The target is the HTH-type transcriptional regulator RipA from Actinomycetes.

Target sequence: MAGRDRPRVQLRRDPGGEAGGRSPILSIDRSGAEARRTIDWHAHDEAMLLWSATATVAMSTPARDWLVPPGYGLWVPPRIVHSEKALRPGELCVVRFAPDLCPVSWPEPVGISVGSLLRELVSHLHDAEPDDPSRAHAELLVFDLLAPLPVNAIDVSMPADPRVRAIAEQIIADPGDTRDLAFWAHRTHTGVRTLSRLFARETGLSFGQWRTHVRMRAAAQHLADGRSVNATARAVGYRKPSAFIAAFRRSTGRTPGACLRVEPTTEVGR

Starting minibinder: MITEKEIKEENKREFEEAKREYIAEGYDFEGEKEYTYDTKNFRVFKRYAYFKKNGERYWFESSRAFRLK

Here is the predicted structure of the unmutated complex.
């Protein structure tokens, strides 16, 4: 039998109560998201941070749709109904917070920039023993590192219009797609000018600008994963590496070569 | 289009399947709860299952929501 369409319902350990000793972080779940996997509308009583290590997920909430690409997360307040769709496969992390101990009271979902320090703290907490002496300090620091993004930040926004949303999902899933706006207008039975205006309204960017943004985000991830500049350029739809290099510099301020990881000296030799 | 009844039944099926799987893995079933509540735009069906194994307590939840008009 093939694998299941949706993730298995996760069993969580109840840590048991110590008077005054309960953790504000209820659970940390790391899992793989398969391409095209969906989780239908549901809710839970705990506030949640879902962040993407390598996956890209679309999240729908009653007020709007969200994008969670690598390096970003979505804070979902208690009892807010949401659904999930994996656009690119990869690793996700879900942090659930105890309702009565969480110091964050944001009433609406909000995008979070997940920097390297926050990632490493969550990884530490996931692997740590419950009685680790450093746990309490690490937990407090997690809350200090939650960096909310503006509501309309491009990296965490999905368009609402179904026609624009479908195009966005296709390009996010395959940044190398070279089909132009006229193709998509024909596919959606929409006039080119109408679709162009709609795309700009929904995303704040022209189709070409928006696609370039998605391509450069995917490129940065490829480079961080150690892929060559030439392979990265092809993966995000550039035939000529020189055109890719120019676009990447315009978008990020750095060359692709500067973004490749340098092997750091670890602290072991101190 | 999926109906409210179908969503509730699907939540129950997923819940019962997971419950059976965890019992087969050696978790001692200790009880369950079911309740339903409404938000502005959704009706939410929730089920909780509780377990014990080796002196430790465990739980899972299964939840699905139906969009209200």
């Amino acid at each position: 039998m093939a694998g299941r369409d949706r993730p298995r319902v996760q069993l969580r350990r109840d840590p048991g109560g110590e008077a005054g000793g309960r953790s504000p972080i209820l659970s940390i779940d790391r899992s793989g998201a398969e391409a095209r996997r969906t989780i239908d509308w549901h809710a839970h009583d705990e506030a949640m941070l879902l962040w993407s290590a390598t996956a890209t997920v679309a999240m729908s909430t009653p007020a709007r749709d969200w994008l969670v690409p690598p390096g970003y997360g979505l804070w979902v307040p208690p009892r807010i109904v949401h659904s999930e769709k994996a656009l690119r496969p990869g690793e996700l992390c879900v942090v659930r917070f105890a309702p009565d101990l969480c110091p964050v009271s944001w009433p609406e979902p909000v995008g979070i920039s997940v920097g390297s320090l926050l990632r490493e703290l969550v990884s530490h907490l996931h692997d740590a023993e419950p009685d680790d002496p450093s746990r309490a300090h690490a937990e407090l620091l997690v809350f200090d590192l939650l960096a909310p993004l503006p509501v309309n930040a491009i990296d965490v926004s999905m368009p609402a219009d179904p026609r624009v949303r479908a195009i966005a999902e296709q390009i996010i899933a395959d940044p190398g797609d070279t089909r132009d706006l006229a193709f998509w207008a024909h596919r959606t039975h929409t006039g080119v000018r109408t679709l162009s205006r709609l795309f700009a309204r929904e995303t704040g960017l022209s189709f070409g600008q928006w696609r370039t943004h998605v391509r450069m985000r995917a490129a940065a991830q490829h480079l961080a994963d150690g892929r060559s500049v030439n392979a990265t350029a092809r993966a995000v739809g550039y035939r000529k590496p020189s055109a890719f290099i120019a676009a990447f510099r315009r978008s990020t301020g750095r060359t692709p070569g500067a973004c490749l990881r340098v092997e750091p000296t670890t602290e072991v030799g101190r | 289009m999926i109906t409210e009844k179908e969503i509730k039944e699907e939540n129950k099926r997923e819940f019962e399947e997971a419950k059976r799987e965890y019992i087969a893995e050696g978790y001692d079933f200790e009880g369950e709860k079911e309740y339903t509540y409404d938000t502005k735009n959704f009706r939410v069906f929730k089920r909780y299952a509780y377990f014990k194994k080796n002196g430790e307590r465990y739980w899972f939840e299964s939840s699905r929501a139906f969009r209200l008009k």

All structures and effects on binding here are computed, so treat them as plausible predictions rather than measurements.

## Step 1: K46R

Binder Lys46, on strand 2, hydrogen-bonds to the backbone of target Ala43. K46R, compared with the starting design, is predicted to reduce affinity. The variant cannot be placed reliably on the target, perhaps because arginine's broad, charged tip fits poorly here. The start remains the running best.

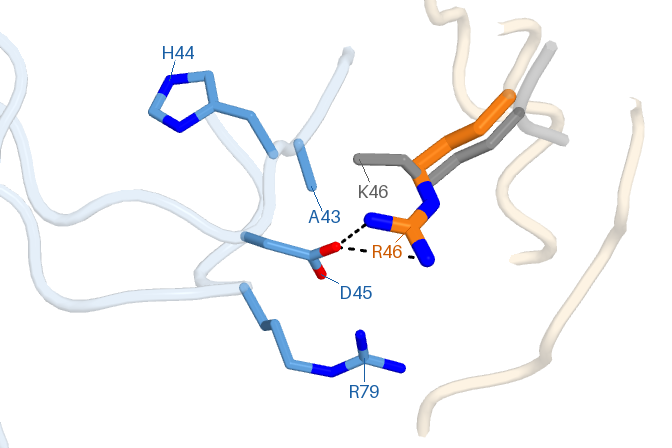
K46R near target Ala43 and Asp45, with the old side chain gray, the new one orange and target residues blue. Dashes in these pictures mark polar contacts in a single prediction; some don't hold up in repeat predictions, and the text doesn't count them.

## Step 2: S63F

Binder Ser63, on strand 3, also hydrogen-bonds to the backbone of target Ala43. The model says S63F greatly weakens the interface. No dependable complex emerges: phenylalanine lacks the hydroxyl and probably crowds the target's main chain.

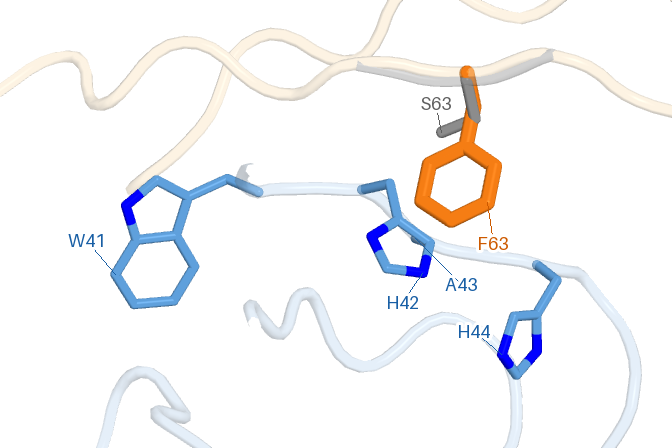
S63F overlaid on the earlier pose, near target His42 and Ala43.

## Step 3: E25Y, V44Y, K46T, Y58N

Binder Glu25 pairs with target Arg8, Val44 grazes target Ala43 and Val81, Lys46 bonds to target Ala43, and Tyr58 lies against target Leu11, Arg12 and Arg13. Introduce these mutations and you get a steep decline in predicted binding. The binder's placement becomes uncertain. Losing its Tyr58 ring may matter, but that mutation is not isolated.

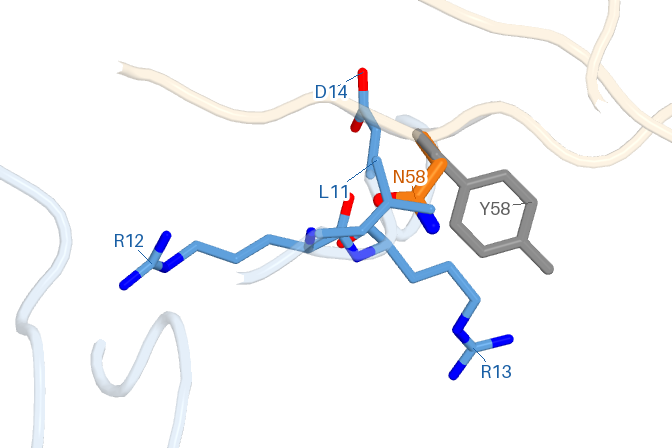
Y58N overlaid on the earlier pose, near target Leu11 through Asp14.

## Step 4: R64E

Binder Arg64 forms a salt bridge with target Asp40 and sits near target Arg6. R64E, compared with the running best, is predicted to reduce affinity sharply. No clear binding mode remains, suggesting that repulsion from Asp40 outweighs any attraction to Arg6.

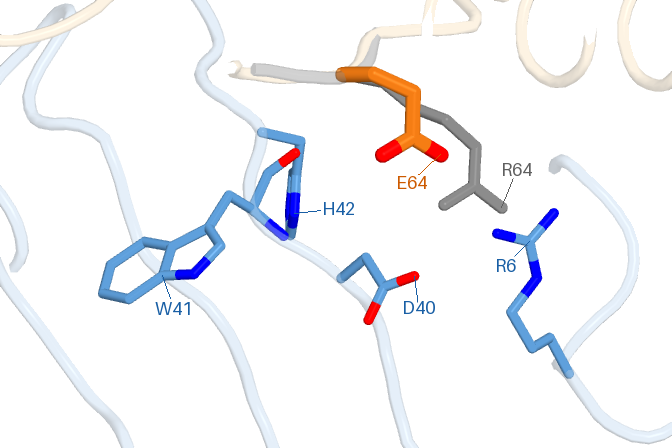
R64E overlaid on the earlier pose, near target Arg6 and Asp40.

## Step 5: E21L, Y22F, F42Y, A65L

Binder Glu21 and Tyr22 contact target Arg8, and Tyr22 also hydrogen-bonds to the target backbone at Val9 and Leu11. Binder Phe42 and Ala65 rest against target Trp41 and Val81. The model says these mutations severely weaken the interface. Without a trustworthy complex, their effects cannot be separated.

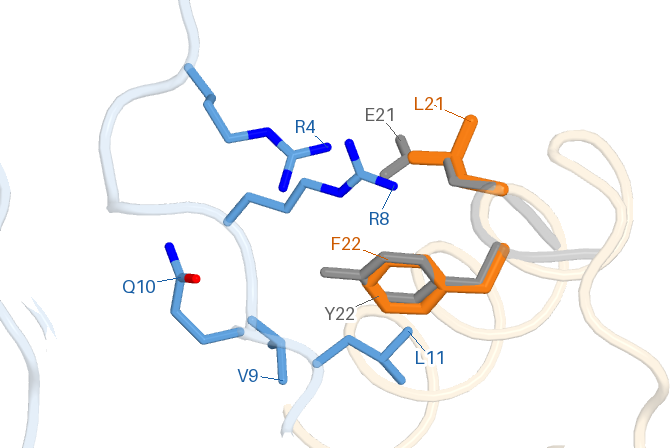
Y22F and E21L overlaid on the earlier pose, near target Arg8, Val9 and Leu11.

## Step 6: E21R, F42I, R57P, R64Q

Binder Glu21 and Arg64 form salt bridges with target Arg8 and Asp40, Phe42 covers target Trp41, Pro62 and Val81, and Arg57 pairs backbones with target Asp14. Mutate all four and predicted binding falls steeply. The docking is unresolved. Proline, which disrupts strands, is one of several possible causes.

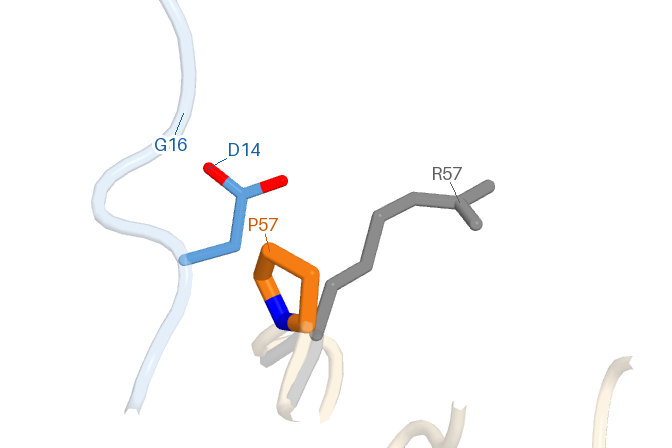
R57P overlaid on the earlier pose, near target Asp14 and Gly16.

## Step 7: A65L

Binder Ala65 pairs backbones with target Trp41 and tucks its methyl against Trp41 and Val81. A65L alone is predicted to give far lower affinity than the running best. The variant finds no convincing fit, probably because backbone pairing leaves little room for leucine.

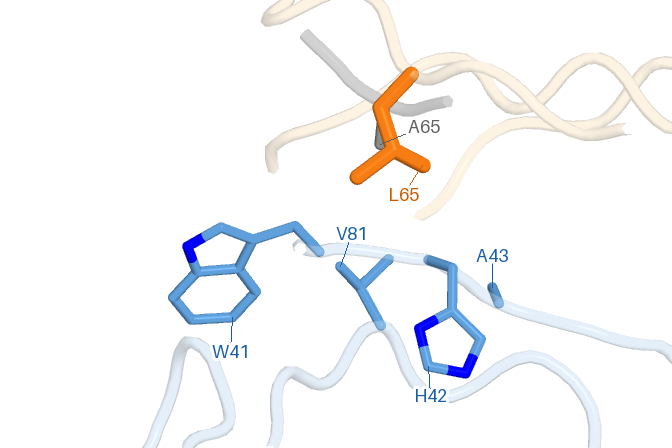
A65L near target Trp41 and Val81.

## Step 8: F42Y

Binder Phe42, on strand 2, occupies the patch formed by target Trp41, Pro62 and Val81. The model says F42Y alone greatly weakens the interface. One added hydroxyl leaves the placement in doubt, suggesting that this nonpolar site lacks space or a bonding partner for it.

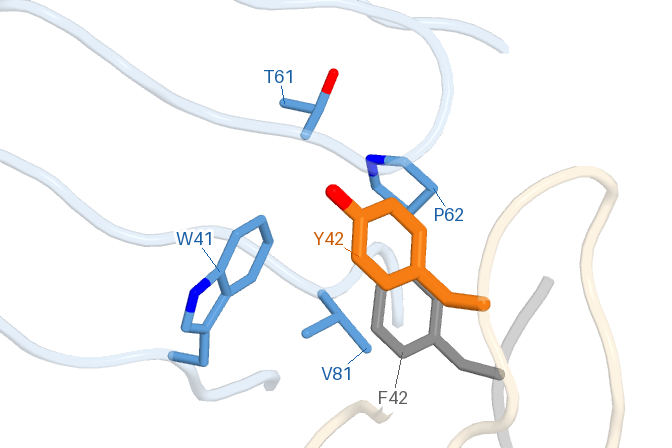
F42Y near target Trp41, Pro62 and Val81.

## Step 9: E25K, F42Y, Y58F, A65V

Binder Glu25 pairs with target Arg8, Tyr58 lines target Leu11 through Arg13, and Phe42 and Ala65 share target Trp41 and Val81. Introduce these mutations and you get a large decline in modelled binding. No reliable arrangement appears. F42Y could account for that alone, so we learn little about the others.

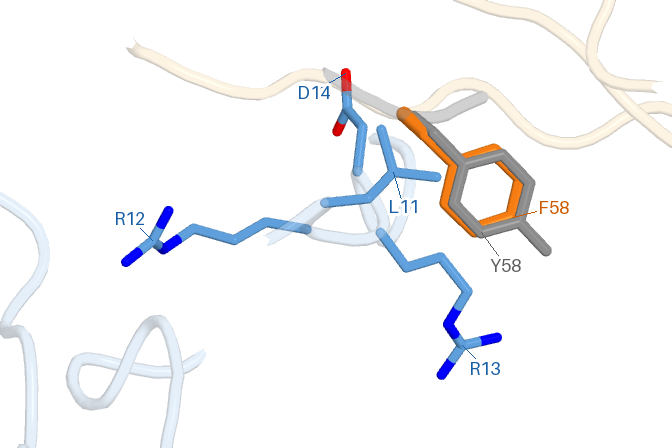
Y58F overlaid on the earlier pose, near target Leu11, Arg12 and Arg13.

## Step 10: Y22D

Tyr22, on the binder's helix, leans on target Arg8 and Leu11 and hydrogen-bonds to the backbone of Val9 and Leu11. Compared with the running best, still the starting design, Y22D is predicted to reduce affinity drastically. The complex is poorly defined, and aspartate is probably too short and polar to replace the ring.

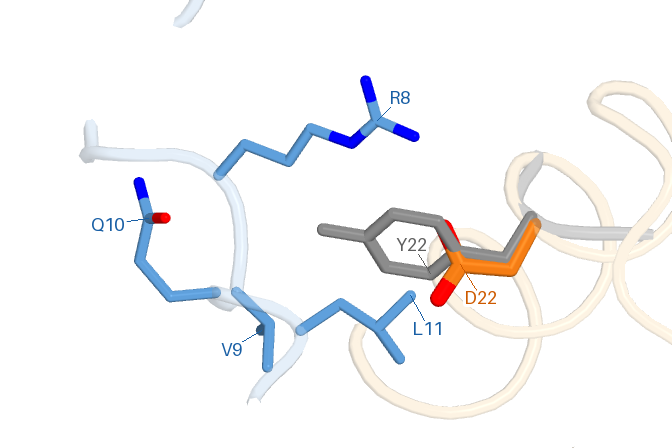
Y22D overlaid on the earlier pose, near target Arg8 through Leu11.

## Step 11: T39Q

Binder Thr39, on strand 1, only brushes target Arg79 and Val81. The model says T39Q strengthens the interface, making this the running best. Gln39 hydrogen-bonds to the backbone of both residues and nestles against target Ile80 and Val81. Its longer side chain seems to span a gap that threonine cannot. Nearby, binder Lys40 gains contact with target Pro62.

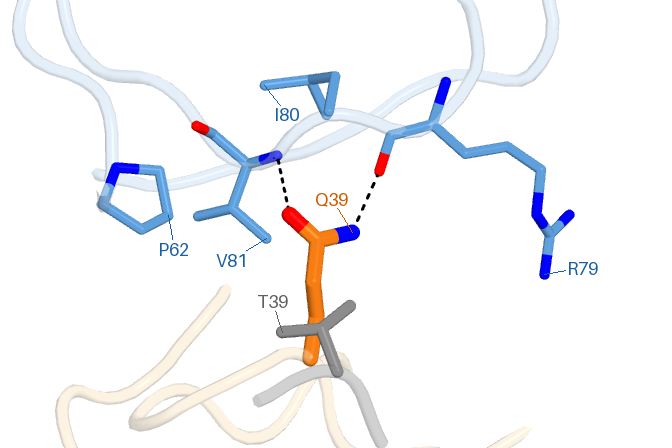
T39Q near target Arg79, Ile80 and Val81.

## Step 12: Y37F, Q39Y, F42Y, R67L

Binder Tyr37 skims target Ala43 and Arg79, and Arg67 skims target Trp41. Binder Gln39 holds its new hydrogen bonds, and Phe42 its nonpolar patch. Mutate all four and you get a sharp drop in predicted binding. The binder has no settled position, and F42Y is again a sufficient explanation.

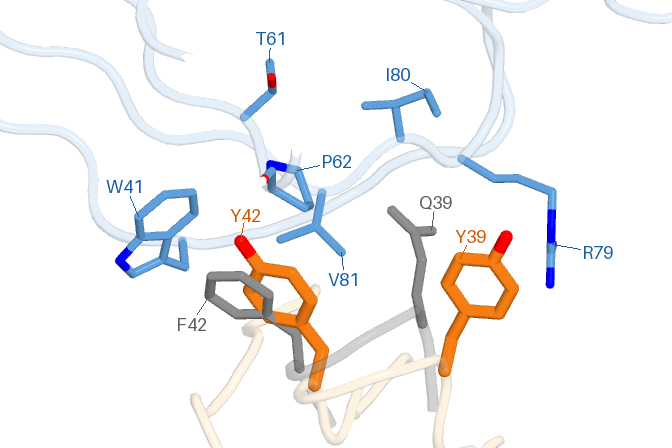
Q39Y and F42Y overlaid on the earlier pose, near target Trp41, Pro62 and Val81.

## Step 13: K69R

Lys69, at the binder's C-terminus, has no lasting contact with the target. K69R is predicted to roughly preserve the running best's affinity. Arginine makes no lasting contact either, which likely explains the indifference. The mutation is not kept.

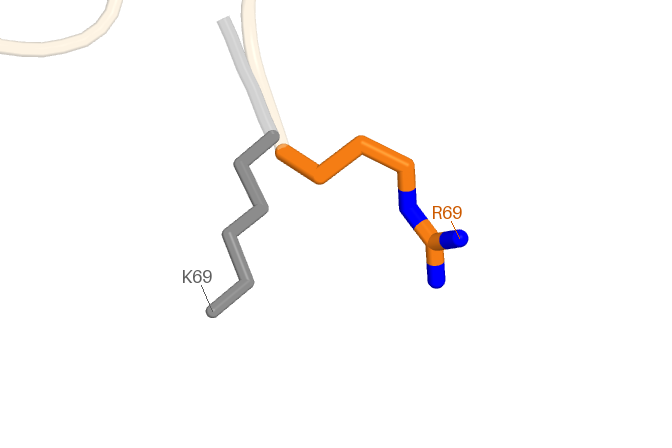
K69R, with no target residue close enough to draw.

## Step 14: K12E, E25L, Q39Y, K46F

Binder Lys12 makes no consistent contact, Glu25 pairs with target Arg8, Gln39 bonds to target Arg79 and Val81, and Lys46 now pairs with target Asp45. The model says these mutations weaken the interface.

Binder Glu12 and Leu25 do not engage the target. Binder Tyr39 rests on target Pro62, Ile80 and Val81 without glutamine's hydrogen bonds, and Phe46 lies against target Asp45. Trading polar bonds for bulky rings may be costly, though no mutation is isolated here.

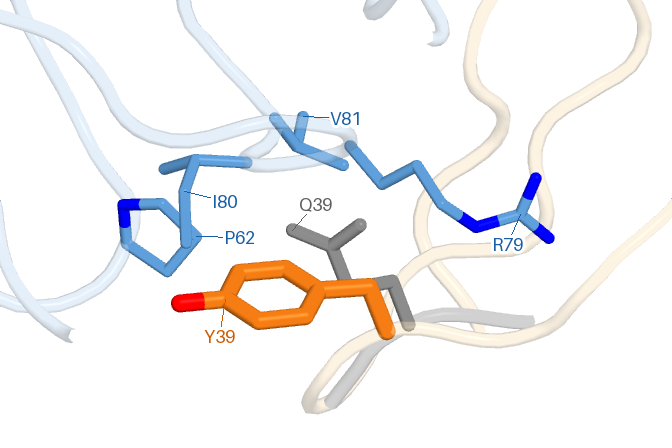
Q39Y near target Pro62, Ile80 and Val81.

## Step 15: E25L

Glu25, on the binder's helix, forms a salt bridge with target Arg8. Introduce E25L alone and you get an improvement in predicted binding, so it joins T39Q in the running best.

Leu25 makes no persistent target contact. Binder Glu21 and Tyr22 also release Arg8, while binder Ile2, Glu14 and Ala18 gain packing against target Arg4, Arg6 and Val9, respectively. This target segment may settle differently along the helix, but the contacts do not clearly explain the gain. The loss in step 14 probably came from its other mutations.

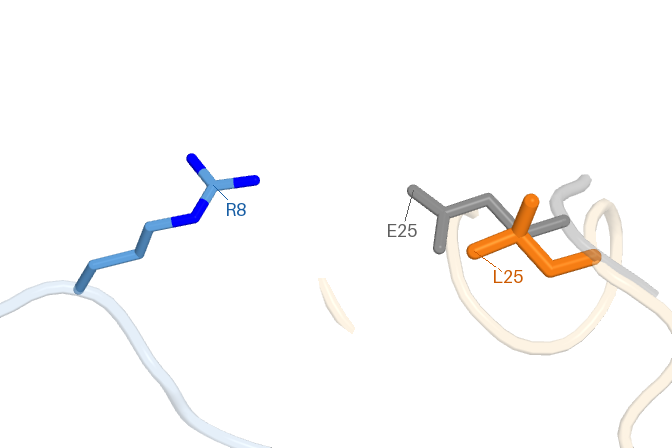
E25L near target Arg8.

## Step 16: I2L

Binder Ile2 touches target Arg4. I2L, compared with the running best, is predicted to leave affinity about the same, and is not kept. Neither Leu2 nor binder Arg64 retains contact with Arg4, suggesting that this target residue contributes little.

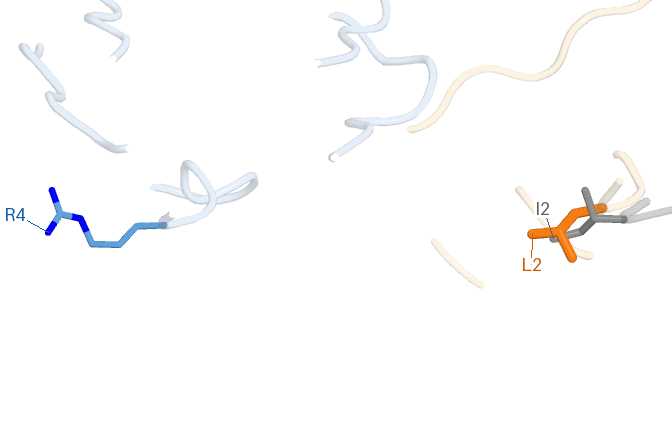
I2L near target Arg4.

## Step 17: I2V, K40E, F60L, A65E

Binder Ile2 touches target Arg4, Lys40 meets target Pro62, Phe60 covers target Val9 and Leu11, and Ala65 sits against target Trp41 and Val81. The model says these mutations greatly weaken the interface. No credible complex forms. Given step 7, a larger, charged residue at binder position 65 is a likely but unproven cause.

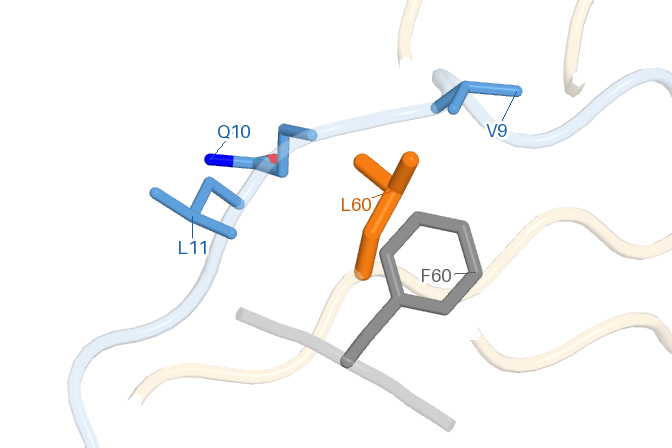
F60L near target Val9 and Leu11.

## Step 18: E34S, K40A, K46M, R57K

Binder Glu34 has no regular target contact, Lys40 touches target Pro62, Lys46 pairs with target Asp45, and Arg57 shares a backbone hydrogen bond with target Asp14. Introduce these mutations and you get better predicted binding, so all four are kept.

Binder Ser34 stays uninvolved, while Ala40 and Lys57 preserve the old contacts. Met46 fits against target Ala43 and His44, and target Asp45 gains a salt bridge with binder Lys33 and a hydrogen bond with binder Tyr35. Binder Gln39 loses its bond to target Arg79. Adding packing while keeping Asp45 partnered may explain the gain, but the credit belongs to the set.

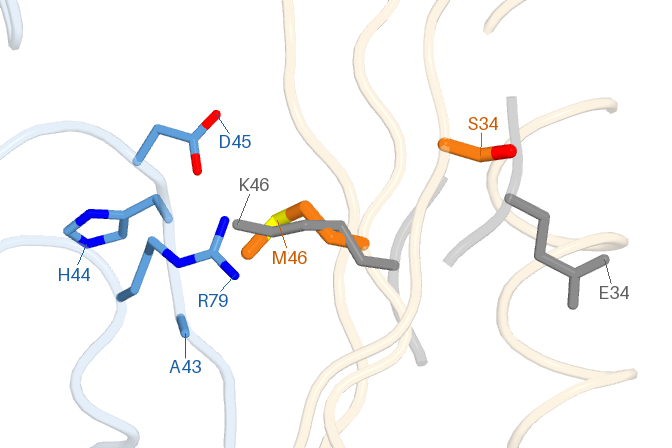
K46M and E34S, with target Ala43, His44, Asp45 and Arg79.

## What the target wants

The best design overall carries E25L, E34S, T39Q, K40A, K46M and R57K, and is predicted to bind far better than the start.

Final sequence: MITEKEIKEENKREFEEAKREYIALGYDFEGEKSYTYDQANFRVFMRYAYFKKNGEKYWFESSRAFRLK

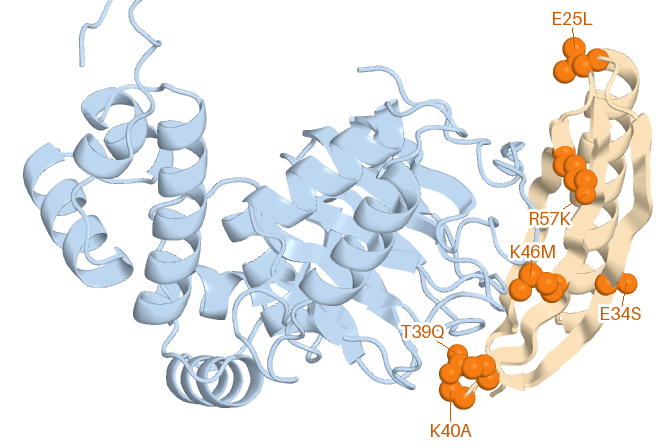
The final complex, with the target pale blue, the binder pale orange and mutated side chains as orange spheres.

The predictions favor a binder whose third strand pairs backbones with target Asp14, Arg12 and Trp41, through positions 57, 59 and 65. Aromatic binder residues, including Tyr22, Tyr58 and Phe60, surround target Leu11, while binder Phe42 and the small Ala65 cover target Trp41 and Val81.

They also favor polar side chains sized to reach the target's backbone: glutamine at binder position 39 and serine at 63. Leucine is preferred to glutamate at 25, apparently indirectly. Methionine at 46 has support only alongside its companion mutations.

On the same predictions, avoid bulk at binder positions 63 and 65, an added hydroxyl at 42, aspartate at 22 and arginine at 46. Avoid glutamate at 64 too, even though Arg64 is not among the final design's steady contacts.